Fitting a small helical binder to Rho termination factor

The surface this binder covers on Rho termination factor from Desulfomonile tiedjei has two main parts. One is a polar patch near the start of the target chain. The other is a helix whose exposed hydrophobic side chains are bordered by lysines and arginines. All structures and outcomes described here are computed predictions, and none has been checked by measurement.

The target sequence is: MAGKKEQKEKKDRPLETWTVKELREEALKSGEIRGAHGMNKEELLSAVREIKGIPEPETKKSEGIRELKAKVQEMRSKRDQEREEGASRSRLNVLRKKIAKVKRQTRTS

The starting binder, 82 residues long, is: PSEREFARRIIRRLRRASPEELREILIEAVMEAENFPEVRGILIDYLDVANDILEEEPPDRDELMLVMDFAIEALRKWLRNQ

Predicted complex (target, then binder):
Amino acid sequence: MAGKKEQKEKKDRPLETWTVKELREEALKSGEIRGAHGMNKEELLSAVREIKGIPEPETKKSEGIRELKAKVQEMRSKRDQEREEGASRSRLNVLRKKIAKVKRQTRTS
Amino acid sequence: PSEREFARRIIRRLRRASPEELREILIEAVMEAENFPEVRGILIDYLDVANDILEEEPPDRDELMLVMDFAIEALRKWLRNQ
Repeated sequence: MAGKKEQKEKKDRPLETWTVKELREEALKSGEIRGAHGMNKEELLSAVREIKGIPEPETKKSEGIRELKAKVQEMRSKRDQEREEGASRSRLNVLRKKIAKVKRQTRTS
Repeated sequence: PSEREFARRIIRRLRRASPEELREILIEAVMEAENFPEVRGILIDYLDVANDILEEEPPDRDELMLVMDFAIEALRKWLRNQ
């Protein structure tokens, strides 16, 4: 597991497989692209294609992608709400433990 | 290997995979799909979502499992339409 280095080098993989971080690094390396740190993935991909002379591919999205993205966002929203509720409950639980500790100290055996 | 056989192979790999293996499997599949443009397009679309999820530390395993399920279904649907 550790040390498995069968990673394809960036140059050996199609640009479509690159992450935002990899695309930003490539854009910054060229020196020809201003504001790369503020670009989203789509903007970076287009800019890097232009630098490399790679034509824009057909961009029709596969069926199901919109639904998948919506479900992921729904899961994230629910997760974030549950974490906020859990943090509030945890803060209340810490307070309850402090109150119980003080009561035990005043009743200490 | 036909495009249909290729799609079935990728489905099998995805069904056996853990969420941690998803990105590597999709990258390798995209590279193998040079001559299979329809399946390649499907794989790229789902890889894009997986890469976005993997930007979080740690990535959410349930989100990755959802990507795996949707990718498998997309390939199965494509197969039914051939």

The binder's second helix lies against the polar patch, around target Arg13 and Thr17. Its fourth helix runs along the target helix at Leu68, and its third reaches both areas. Each variant is made from the best design so far, called the working design, and compared with it.

Should p.Phe70His be adopted, the target is predicted to be held about equally tightly. Phe70, on the binder's fourth helix, rests against target Glu67, Leu68 and Lys71. Histidine's smaller, more polar ring keeps the last two contacts, which suggests that touching Glu67 adds little. The working design keeps phenylalanine.

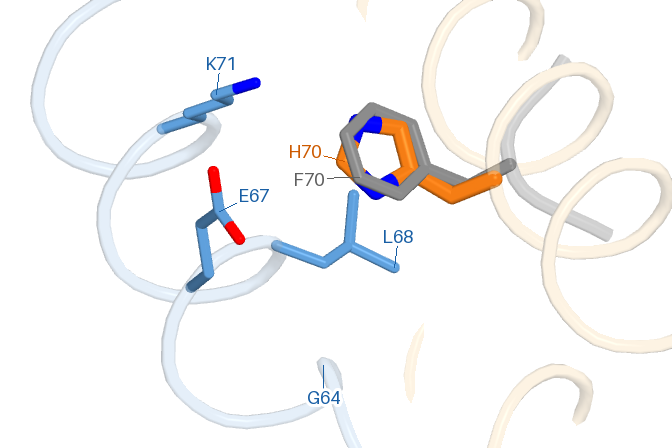
Binder p.Phe70His, with the old side chain in gray, the new one in orange, and target Gly64, Glu67, Leu68 and Lys71 in blue. Only one of the repeated predictions is pictured each time, with dashes for its possible hydrogen bonds; the description keeps to bonds found in a majority of the models.

Bearing p.Leu66Glu, the binder is expected to bind with much the same strength. This fourth-helix position trades contact with target Leu68 for Met75 and forms a salt bridge to Lys71, which binder Phe70 stops touching. The new charge pair may just offset the lost packing, and the mutation is not kept.

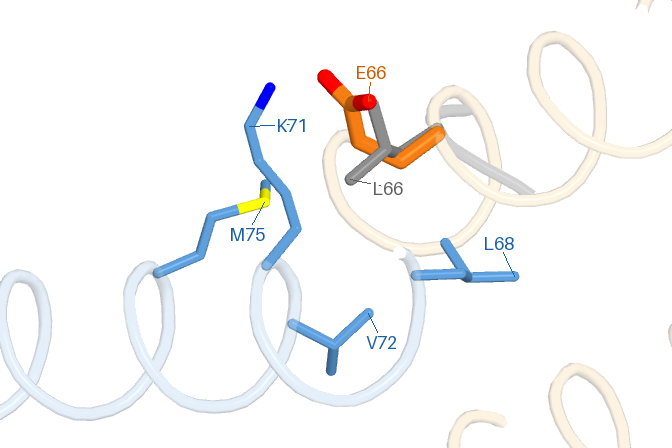
Binder p.Leu66Glu beside target Leu68, Lys71, Val72 and Met75.

Against the working design, p.Ala50Val likely ties on predicted binding. Neither side chain makes lasting contact with the target from this third-helix position, so the extra bulk has little to act on. Binder Met31 picks up a contact with target Pro14, but the working design stays as it is.

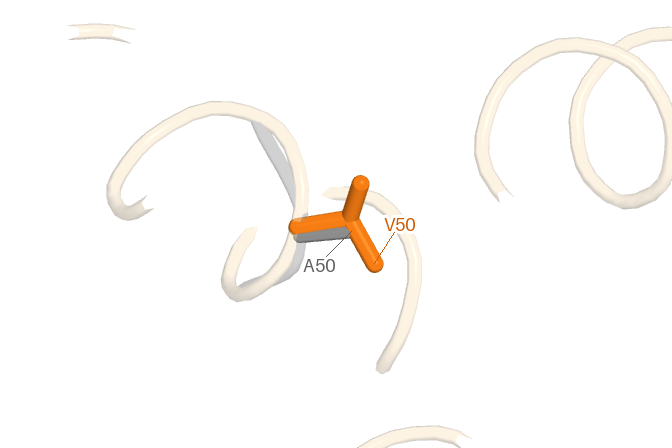
Binder p.Ala50Val, with no target residue near enough to be drawn.

Two changes are made to the binder's third helix: p.Arg40Ile and p.Glu55Tyr. The computed outcome for binding is a steep decline. Binder Arg40 normally forms a salt bridge with target Glu16, while binder Glu55 lies against target Val20. The variant cannot be placed reliably on the target, so its contacts are unknown. Isoleucine's inability to pair with a charge is a plausible cause, but the bulky tyrosine could also contribute. Both are discarded.

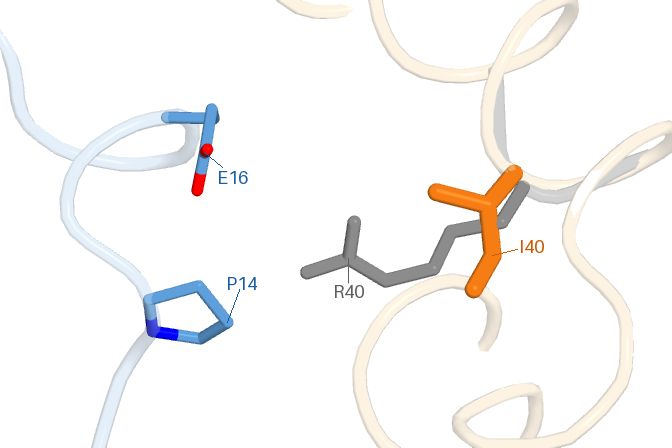
Binder p.Arg40Ile near target Pro14 and Glu16, with the variant overlaid on the earlier design's pose.

Next comes p.Val30Leu, and predicted affinity is maintained. Val30, on the binder's second helix, sits against target Thr17, whereas the longer leucine only grazes Thr17 and Pro14. Elsewhere, binder Phe70 gains a contact with target Gly64. The extra length seems to bring no closer fit, and valine stays.

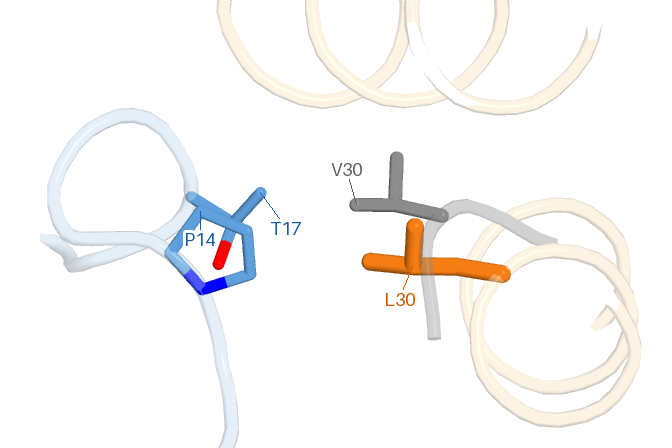
Binder p.Val30Leu beside target Pro14 and Thr17.

Should p.Glu55Ser be adopted, the modelled grip on the target stays about the same. The short serine loses contact with target Val20. The hydrogen bond from binder Asn51 to the backbone of target Thr17 also disappears, as does the salt bridge from binder Lys77 to target Glu63. The contacts do not explain why these losses cost so little. Serine is not carried forward.

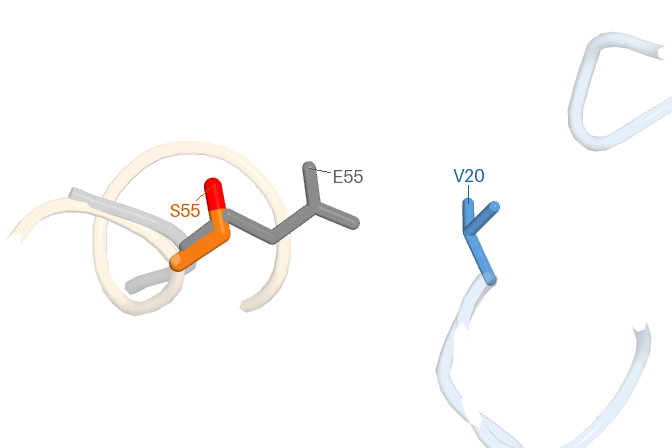
Binder p.Glu55Ser with target Val20.

With p.Val30Ile, the binder is predicted to bind with essentially unchanged strength. Isoleucine branches close to the backbone, as valine does, and that shared shape may be why it preserves the contact with target Thr17. Its additional carbon finds no new partner, and the working design is unchanged.

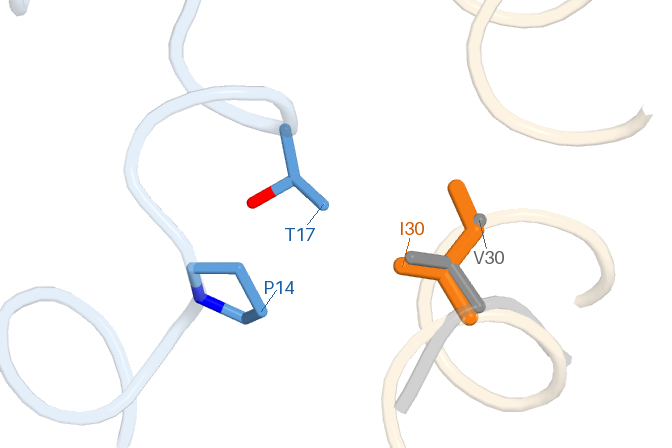
Binder p.Val30Ile beside target Pro14 and Thr17.

Set against the working design, p.Glu28Asn is a likely tie in computed binding. On the binder's second helix, the glutamate only brushes target Glu6, and the asparagine only brushes target Lys8. Removing a charge this far out on the rim appears to matter little, so glutamate remains.

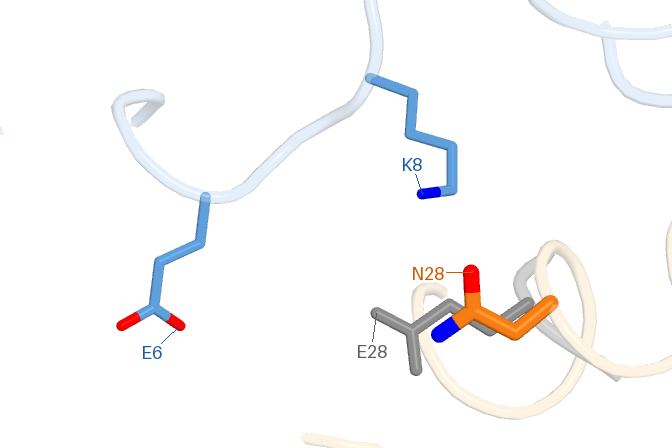
Binder p.Glu28Asn near target Glu6 and Lys8.

The loop between the binder's third and fourth helices receives p.Glu56Asp and p.Asp60Glu. The predicted outcome for binding is no real change. Shortening residue 56 breaks its salt bridge with target Arg76, while lengthening residue 60 keeps its bridge to target Arg79 and adds packing there. Binder Asp52 now pairs with target Lys41, and binder Ile53 touches target Val72 and hydrogen bonds through its backbone to Arg76. Binder Glu63 loses contact with Val72. Gains and losses may cancel, and the pair is not kept.

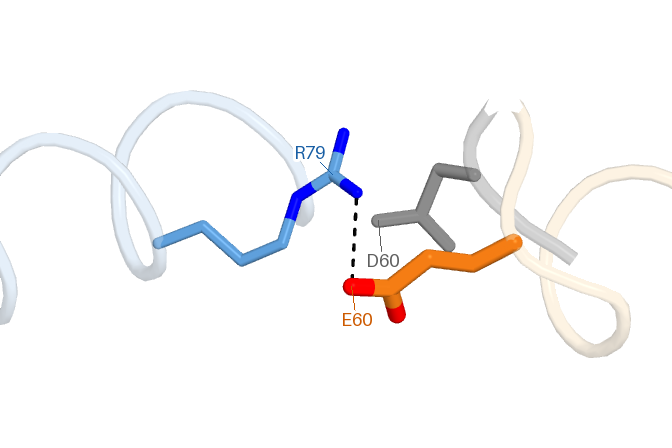
Binder p.Asp60Glu beside target Arg79.

The next mutation is p.Lys77Asn, and expected affinity holds steady. Lys77, on the binder's fourth helix, forms a salt bridge with target Glu63, while the shorter, neutral asparagine finds no stable partner. Exposed charge pairs often contribute little because water competes for both partners, which may apply here. Lysine stays.

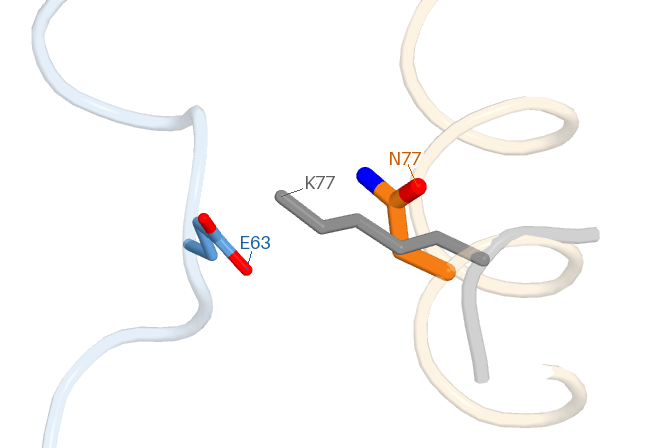
Binder p.Lys77Asn with target Glu63.

Should p.Asn51Gln be adopted, the target is predicted to be held more tightly. Asn51, on the binder's third helix, hydrogen bonds to the backbone of target Thr17. Glutamine keeps that bond, settles against target Thr19 and adds a hydrogen bond to target Lys41. One extra methylene apparently lets the same amide group span two stretches of the target chain. Binder Met31 also meets target Pro14, and binder Asp48 pairs with target Lys61. This variant becomes the working design.

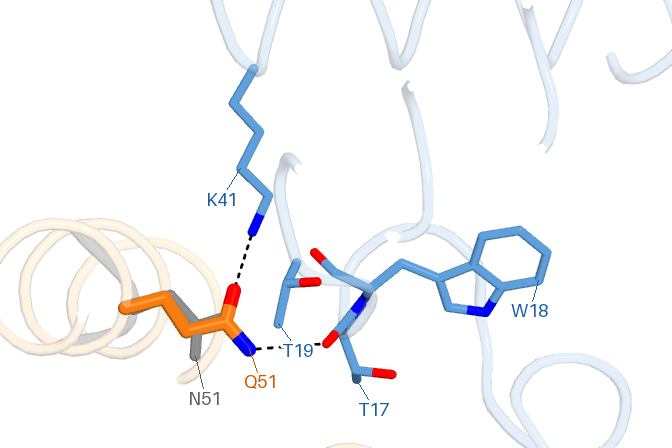
Binder p.Asn51Gln among target Thr17, Trp18, Thr19 and Lys41.

Bearing p.Phe70Asp, the binder is expected to bind less strongly. It docks in a different pose, with residue 70 leaving target Glu67, Leu68 and Lys71 to form a salt bridge with Arg89 and touch Asn93. A small, charged side chain probably sits poorly between the hydrophobic Leu68 and the acidic Glu67. A new salt bridge is thus no guarantee of a better interface, and the mutation is dropped.

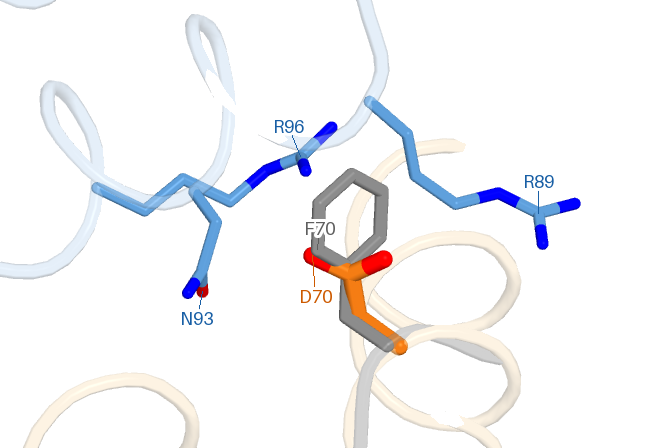
Binder p.Phe70Asp near target Arg89, Asn93 and Arg96, with the old binder overlaid on the new pose.

Against the working design, p.Phe70Ile likely draws level on modelled binding. Isoleucine keeps the contact with target Leu68 but gives up Glu67 and Lys71, and binder Tyr46 loses its hydrogen bond to the backbone of target Glu63. An aromatic ring therefore seems optional at this position. The working design does not change.

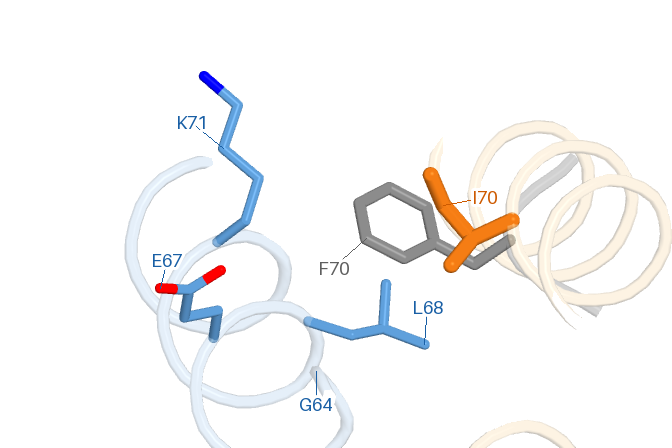
Binder p.Phe70Ile beside target Gly64, Glu67, Leu68 and Lys71.

Two mutations are made together: p.Met31Ala and p.Phe70Leu. The predicted result is a decline in binding. Binder Ala31 still touches target Pro14, as methionine does, and Leu70 retains only target Leu68. Binder Ile42 replaces Asp45 in packing against target Ser62, while binder Tyr46 loses its backbone partner at target Glu63 and binder Asp48 its bridge to target Lys61. Trimming two hydrophobic side chains may loosen the fit, though neither can be blamed alone. Both mutations are set aside.

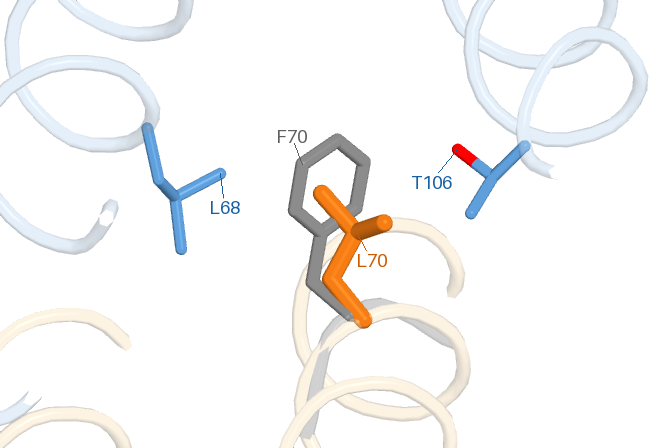
Binder p.Phe70Leu with target Leu68 and Thr106, with the old binder overlaid on the new pose.

Next are p.Gln51Arg, p.Leu66Ala and p.Phe70Ala, and computed affinity worsens. Arginine exchanges glutamine's contacts with target Thr17, Thr19 and Lys41 for a hydrogen bond to the backbone of Glu16, and puts a positive charge close to Lys41. Binder Asp48 also stops resting on that lysine. Binder Ala66 touches target Met75 instead of Leu68 and Lys71, and Ala70 reaches only Leu68. Repulsion and thinner packing could both contribute, and the variant is not kept.

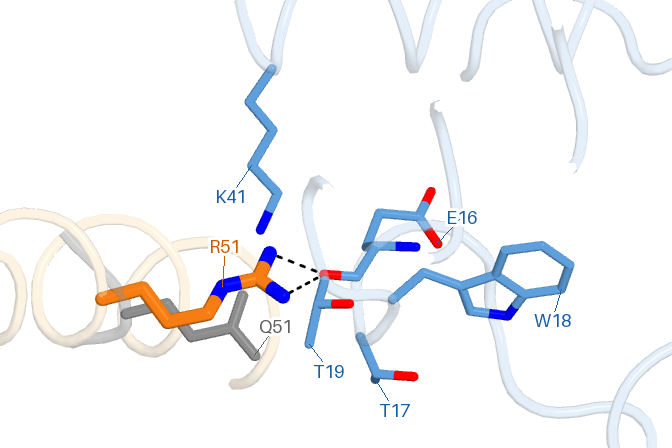
Binder p.Gln51Arg among target Glu16, Thr17, Thr19 and Lys41.

Should p.Arg23Glu and p.Phe70His be adopted together, the predicted hold on the target tightens. Arg23, on the binder's second helix, sits near the like-charged target Arg13, whereas glutamate removes that pairing and lightly brushes target Thr19. Binder His70 keeps only the Leu68 contact. Binder Tyr46 loses its bond to the backbone of target Glu63, and the binder's own Glu63 leaves target Met75. Since histidine alone ties in the starting design, relief of repulsion is the likelier explanation, although p.Arg23Glu is not tested alone. Both mutations enter the working design.

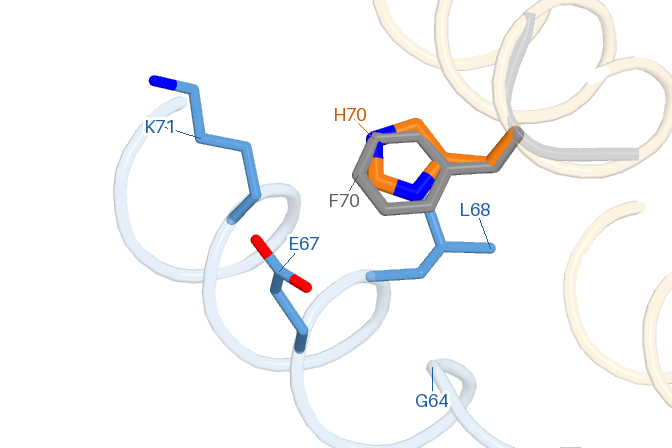
Binder p.Phe70His beside target Gly64, Glu67, Leu68 and Lys71.

Carrying p.Asp48Glu, p.Glu56Asp and p.Leu66Glu, the binder is predicted to bind more strongly. On the third helix, Asp48 pairs with target Lys41. The longer Glu48 still lies against Lys41, but bridges to target Lys61 and touches target Glu42, hydrogen bonding to its backbone despite their like charges. Binder Asp56 keeps a salt bridge to target Arg76 while losing one to Arg79, and binder Glu66 lies along target Lys71 and Met75, leaving Leu68.

Other contacts adjust too. Binder Gln51 shifts its packing from target Thr19 to Lys41, binder Asp52 trades its bridge to target Arg76 for a bond to the Lys41 backbone, and binder Met31 moves from target Pro14 to Arg13. The new backbone bonds may explain the gain, but no single mutation can be credited. All three are carried forward.

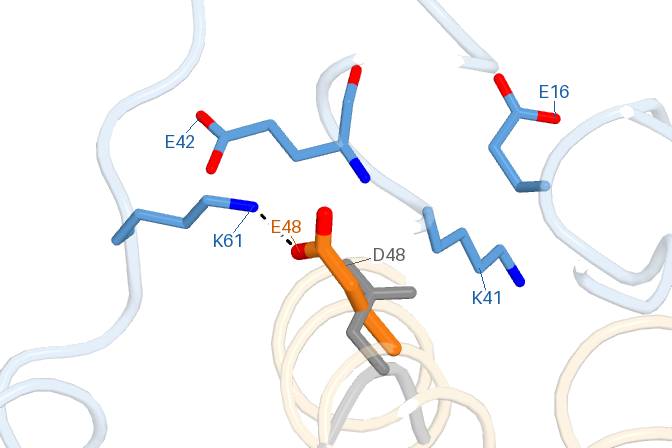
Binder p.Asp48Glu among target Glu16, Lys41, Glu42 and Lys61.

Against the working design, the combination of p.Glu23Ile, p.Val30Ala and p.Lys77His likely loses heavily on predicted binding. Beforehand, binder Glu23 skims target Thr19, binder Val30 rests on target Thr17, and binder Lys77 pairs with target Glu63. Afterwards no trustworthy arrangement of the complex emerges, so there are no new contacts to inspect. Weakening several edge contacts at once may be too much, but the cause is unresolved. The variant is discarded.

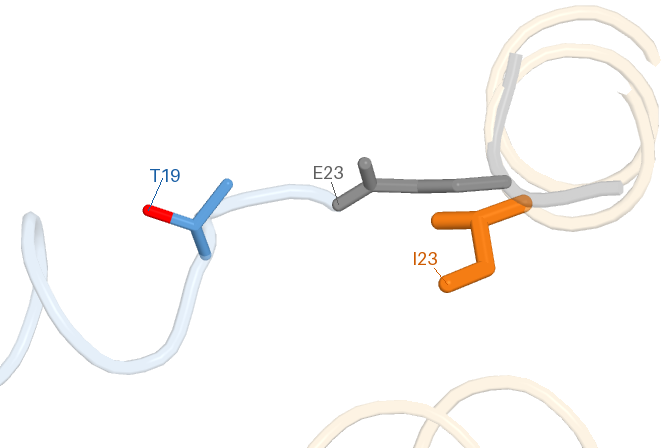
Binder p.Glu23Ile near target Thr19, with the variant overlaid on the earlier design's pose.

The best design overall carries p.Arg23Glu, p.Asp48Glu, p.Asn51Gln, p.Glu56Asp, p.Leu66Glu and p.Phe70His. It is predicted to be far better than the starting binder, and its interface is modelled with confidence.

Its sequence is: PSEREFARRIIRRLRRASPEELEEILIEAVMEAENFPEVRGILIDYLEVAQDILEDEPPDRDELMEVMDHAIEALRKWLRNQ

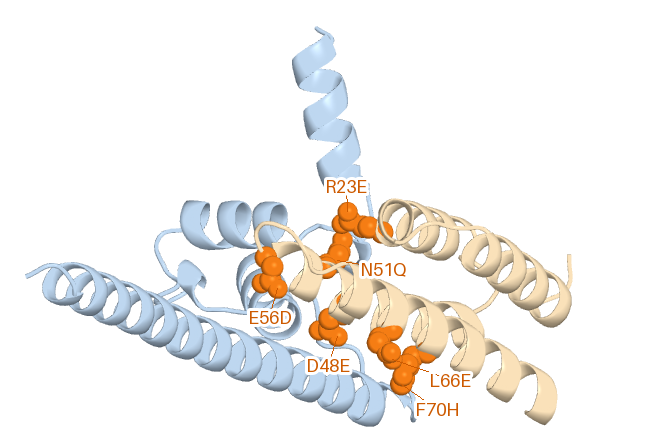
The final complex, with the target in pale blue, the binder in pale orange, and side chains that differ from the start as orange spheres.

The predictions favor a binder that covers the target's hydrophobic patch and surrounds it with acidic side chains. Binder Tyr46, Val49, Val67 and His70 gather around target Leu68. Binder Asp45 and Glu48 pair with target Lys61, while binder Asp56, Asp60 and Glu63 meet target Arg76 and Arg79. Several of these positions are never mutated, so their roles rest on modelled contacts alone. At the polar patch, the clearest preference is for glutamine at binder position 51, long enough to link target Thr17 and Lys41 without bringing a charge. Nearby, the favored design has arginine at position 40 opposite target Glu16, a medium-sized hydrophobic residue at 30, and glutamate in place of arginine at 23.

Binder position 70 accepts phenylalanine, histidine or isoleucine, but the predictions disfavor aspartate there. With less certainty, because the evidence comes from combined mutations, they also argue against placing positive charge beside target Arg13 or Lys41, giving up the salt bridge to target Glu16, or shrinking several packing side chains at once.